Biochemist: The target is a phosphohydrolase from Bacilli, with this sequence: MLGHNNIDWGGLGMQPDIICANGVFCADGKVLLTRESKNTAYYFPGGKVGVGETLTQTLQRELKEELSLVVSPDRFKWAFTHRGTAYNQPGKIVELNCFLVAGSGALKVDSEVYDYKWCRPDDSRIAEVVREALARYSWVVE

The starting minibinder is: MDYDEELEKIRRHLAYLSLEAIRDELAFLQEQVKTANPEGRPIVIRRIRATQQAIREKIASLQ

Structural biologist: Every structure and binding effect discussed here is computed rather than measured.

Biochemist: What does D2T do, in the binder's N-terminal loop?

Structural biologist: It ranks about the same as the start. Aspartate and threonine both only graze target K77, so there seems little to gain or lose. The starting sequence remains the working design.

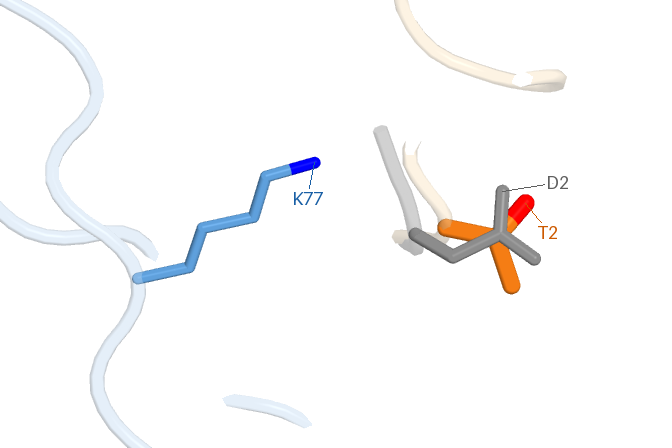
D2T beside target K77, with the old side chain gray, the new one orange and target residues blue. Each close-up shows one of several predicted models, with close polar atoms joined by dashes; the text goes by what most predictions agree on, which may be fewer bonds.

Biochemist: And E6L with K9R, in helix 1?

Structural biologist: The pair scores below the working design and is dropped. Binder E6 lies against target W139, and binder K9 hydrogen-bonds to the backbone of target E142. The variant cannot be placed reliably on the target, so no new contacts show which mutation is responsible.

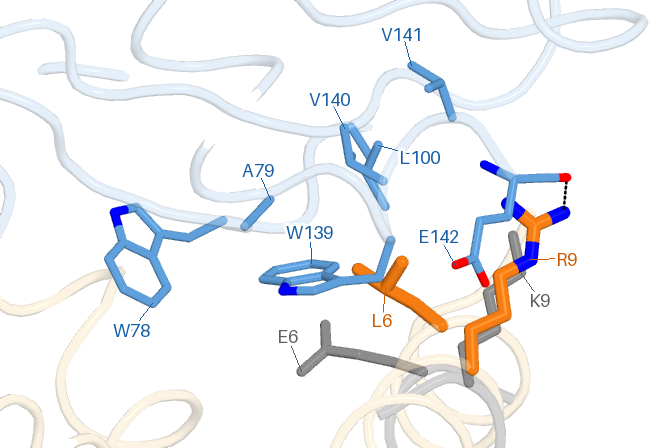
E6L and K9R near target L100, W139 and E142.

Biochemist: How about Q32N in helix 2?

Structural biologist: The predicted effect is strongly negative, so glutamine stays. Binder Q32 hydrogen-bonds to target Y137. Asparagine carries the same amide on a chain one carbon shorter, which suggests that reach matters, though the variant's placement is too uncertain to confirm it.

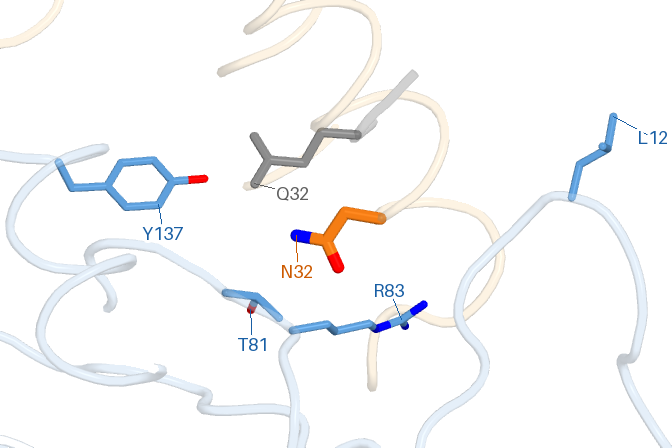
Q32N with target L12, T81, R83 and Y137.

Biochemist: What happens with Y16R in helix 1?

Structural biologist: It is predicted to bind far better and becomes the working design. The tyrosine has no lasting contact, whereas arginine forms a salt bridge with target E142. A long, positive side chain plausibly suits that acidic end of the target. Target K77 also trades a hydrogen bond with the backbone of binder M1 for a salt bridge with binder D4.

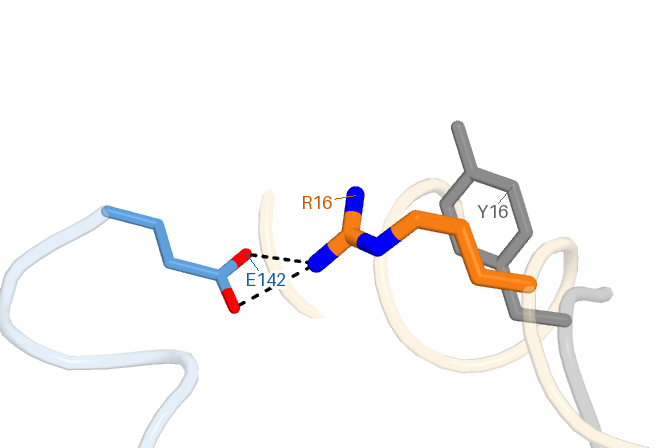
Y16R beside target E142.

Biochemist: Suppose I10V in helix 1 comes with E25N in helix 2?

Structural biologist: That ranks worse, and neither is kept. Valine still touches target W139, with less hydrocarbon to offer than isoleucine. Neutral asparagine gives up the salt bridge from binder E25 to target R136, and salt bridges to target K77 disappear too. Either mutation could account for the decline.

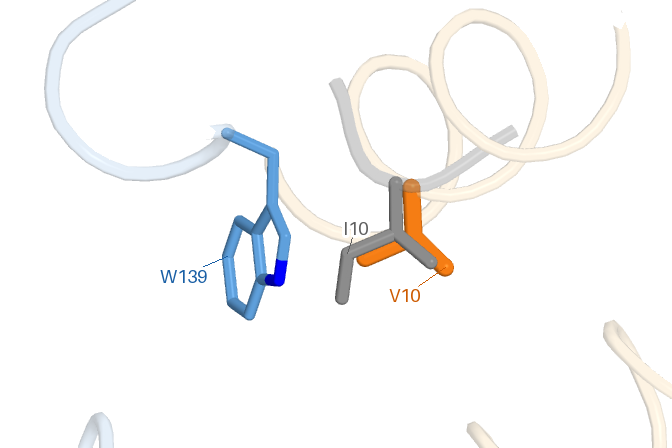
I10V beside target W139.

Biochemist: What about K9R with R16G, both in helix 1?

Structural biologist: The predicted effect is negative, so the working design stands. Binder R9, like the lysine, contacts target W139 and the nearby backbone, and it adds a salt bridge to target E142. Glycine, however, removes the bridge from binder R16 and generally destabilizes helices. I suspect the glycine, but this step doesn't isolate it.

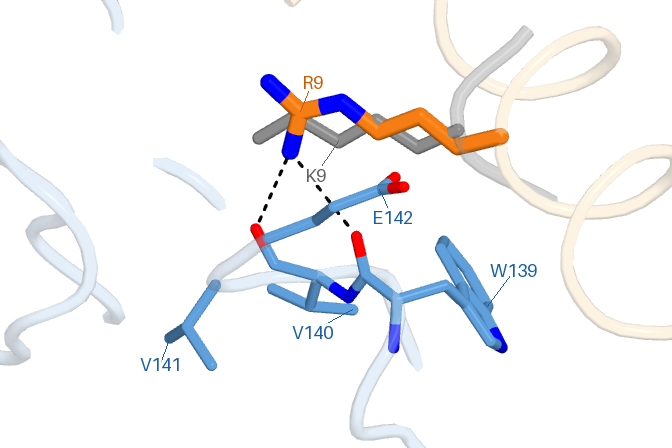
K9R with target W139, V140, V141 and E142.

Biochemist: And E6L with E39F, in the loop before helix 3?

Structural biologist: This variant scores far below the working design and is set aside. Binder E6 pairs with target K77 and touches target L100 and W139, while binder E39 rests against target W78 and F99. With no dependable model of the mutated complex, I can't divide the blame.

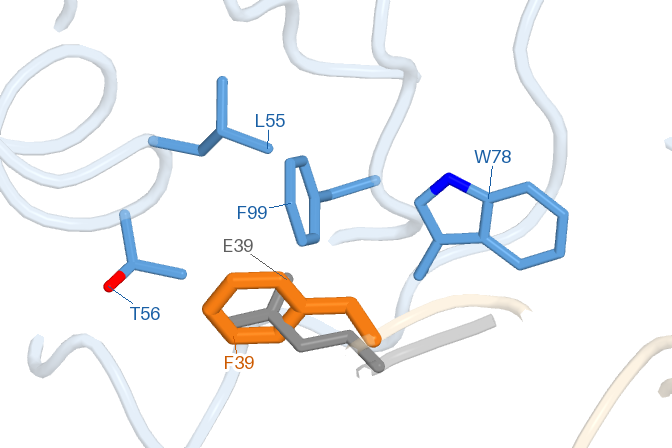
E39F near target L55, T56, W78 and F99.

Biochemist: What does E6W do alone?

Structural biologist: It ranks far worse, so E6 stays. Tryptophan cannot replace the salt bridge to target K77, and its rings may be too bulky for the space by target L100 and W139. That is only an inference, because the binder's position becomes uncertain.

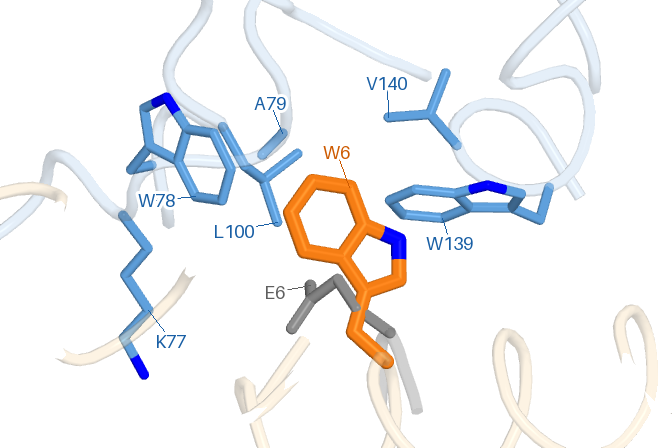
E6W among target K77, A79, L100 and W139.

Biochemist: How does N37F fare, in the loop after helix 2?

Structural biologist: It is predicted to bind far worse and is discarded. Asparagine lightly brushes target L55, W78, T81 and N97. Phenylalanine settles against target L55, but the binder loses contacts with target K77, F99 and Y137. Accommodating the ring may disturb the wider interface.

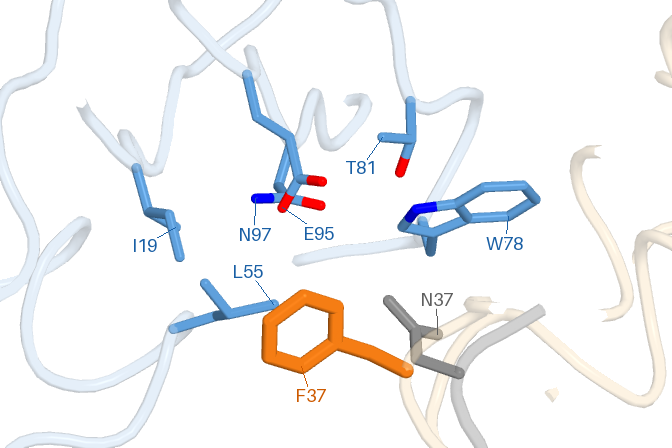
N37F near target L55, W78, T81 and N97.

Biochemist: What about I10F in helix 1?

Structural biologist: It scores far above the working design and takes its place. Both side chains lie against target W139, but an aromatic ring probably covers the flat indole more fully. The gain comes despite losing the hydrogen bond between binder Q32 and target Y137.

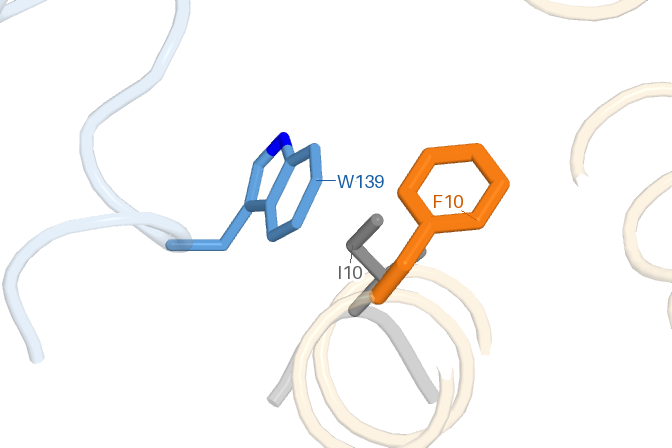
I10F beside target W139.

Biochemist: And R47M in helix 3?

Structural biologist: The predicted effect is large and negative, so arginine is retained. Methionine preserves the packing against target W139 but cannot donate arginine's hydrogen bond to the backbone of target A79. Contacts around target K77 shift as well. This position appears to need a polar tip along with its hydrocarbon stem.

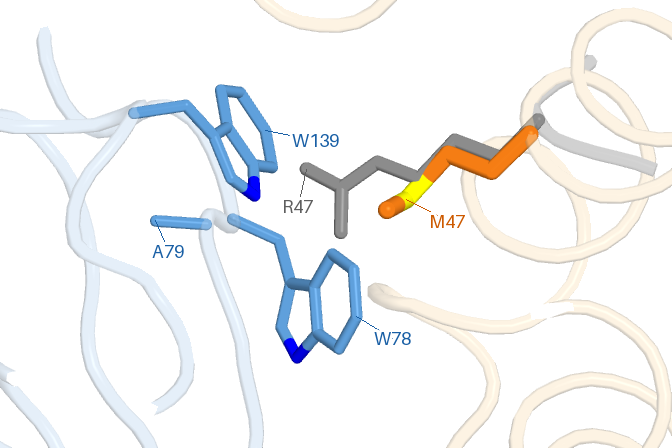
R47M with target W78, A79 and W139.

Biochemist: What if D4W in helix 1 accompanies I43W in helix 3?

Structural biologist: Together they rank worse, and both are dropped. Binder W4 loses the aspartate's salt bridge to target K77 and finds no stable partner. Binder W43 touches target W78, where isoleucine touches both that ring and target K77. Added bulk seems to bring little, though the separate effects are unknown.

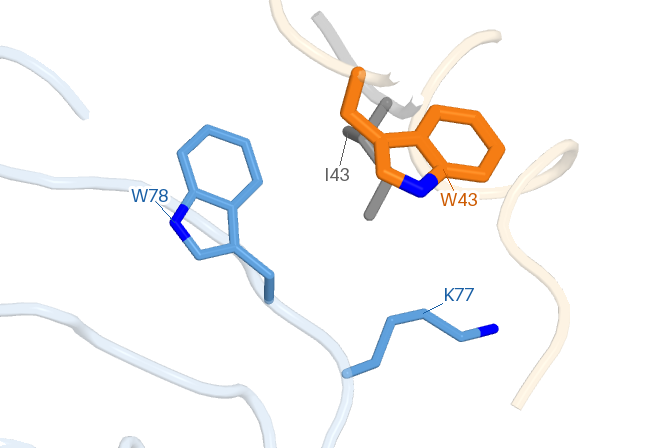
I43W beside target K77 and W78.

Biochemist: How about V44I in helix 3?

Structural biologist: The predicted effect is roughly neutral, and valine stays. Both branched side chains rest on target W78, so the extra carbon seems tolerated without being useful.

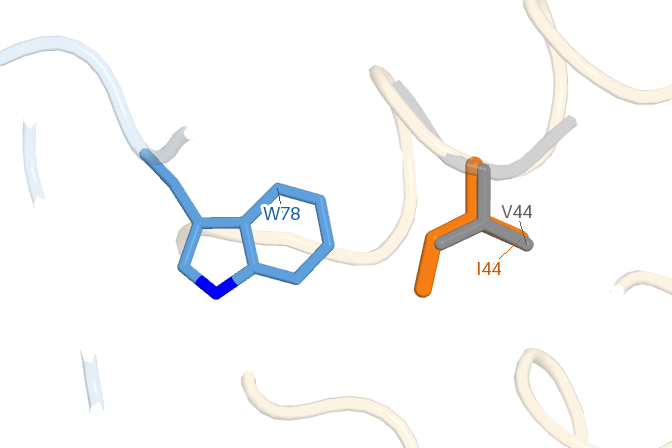
V44I beside target W78.

Biochemist: And Q32V in helix 2?

Structural biologist: It scores below the working design and isn't kept. Valine touches target L12 as glutamine does, but the salt bridge from binder E25 to target R136 is lost. Like asparagine, valine is shorter than glutamine and less favorable in a helix, and either property could contribute.

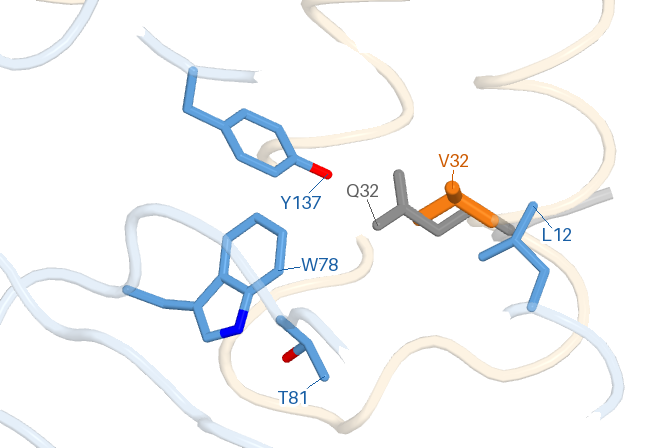
Q32V with target L12, W78, T81 and Y137.

Biochemist: What does the charge reversal E39K do in the loop?

Structural biologist: It is predicted to bind far worse, so glutamate remains. Lysine keeps the contact with target F99 but leaves target W78 for target T56, and binder D4 and I43 lose hold of target K77. The change in charge may shift how the binder sits, though the contacts don't establish why.

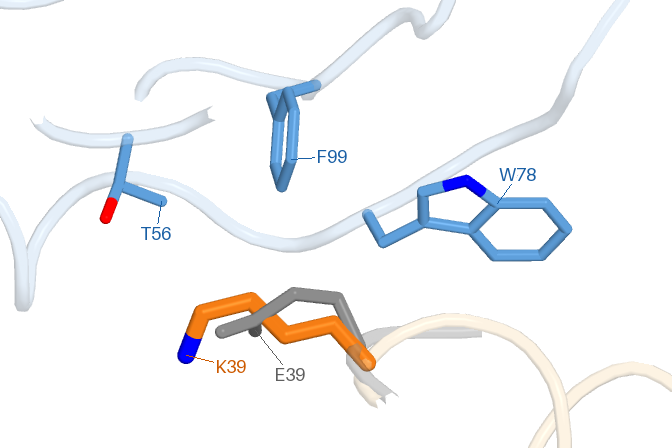
E39K near target T56, W78 and F99.

Biochemist: What about E6L in helix 1 with G40Q in helix 3?

Structural biologist: The predicted effect is positive, and both enter the working design. Binder L6 gives up the salt bridge to target K77 and nestles among target A79, L100, W139 and V140, a hydrophobic patch that should suit leucine. Binder Q40 lies against target W78, which glycine hardly reaches. Neither earns sole credit, particularly as E6L also appears in earlier pairs that rank worse.

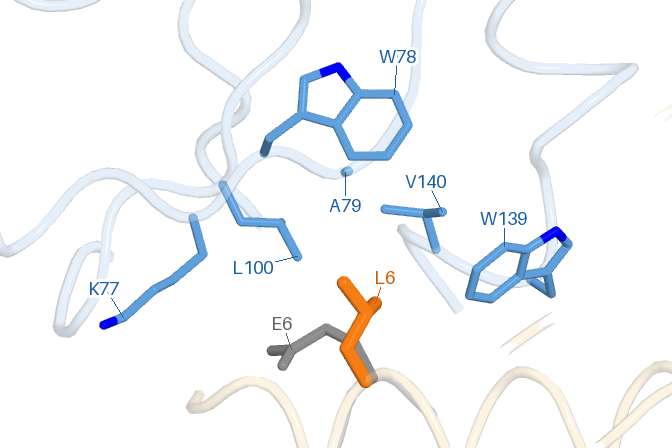
E6L among target K77, A79, L100, W139 and V140.

Biochemist: Which design ranks best overall?

Structural biologist: The one carrying E6L, I10F, Y16R and G40Q. It scores far above the start, and its interface is predicted with confidence.

Its sequence is: MDYDELLEKFRRHLARLSLEAIRDELAFLQEQVKTANPEQRPIVIRRIRATQQAIREKIASLQ

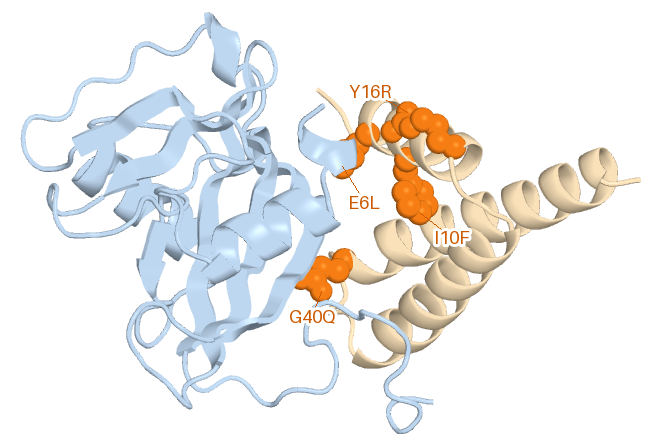
The whole final complex, with the target pale blue, the binder pale orange and side chains that differ from the start as orange spheres.

Biochemist: So what does this target want from a binder?

Structural biologist: The predictions favor packing around two target tryptophans. Target W139 takes an aromatic ring at binder position 10, joined by binder L6, K9, H13 and R47. Target W78 is covered by binder Q40, I43 and V44, with isoleucine also tolerated at 44. On helix 2, binder F28 meets target W9 and L12, and glutamine is preferred at binder position 32.

Around that packing, they favor well-matched polar groups: binder R16 for target E142, binder R47 for the backbone of target A79 and, less certainly, binder E25 for target R136.

In the binder, they argue against tryptophan at 6, phenylalanine at 37, lysine at 39, shorter side chains at 32 and losing the hydrogen-bond donor at 47.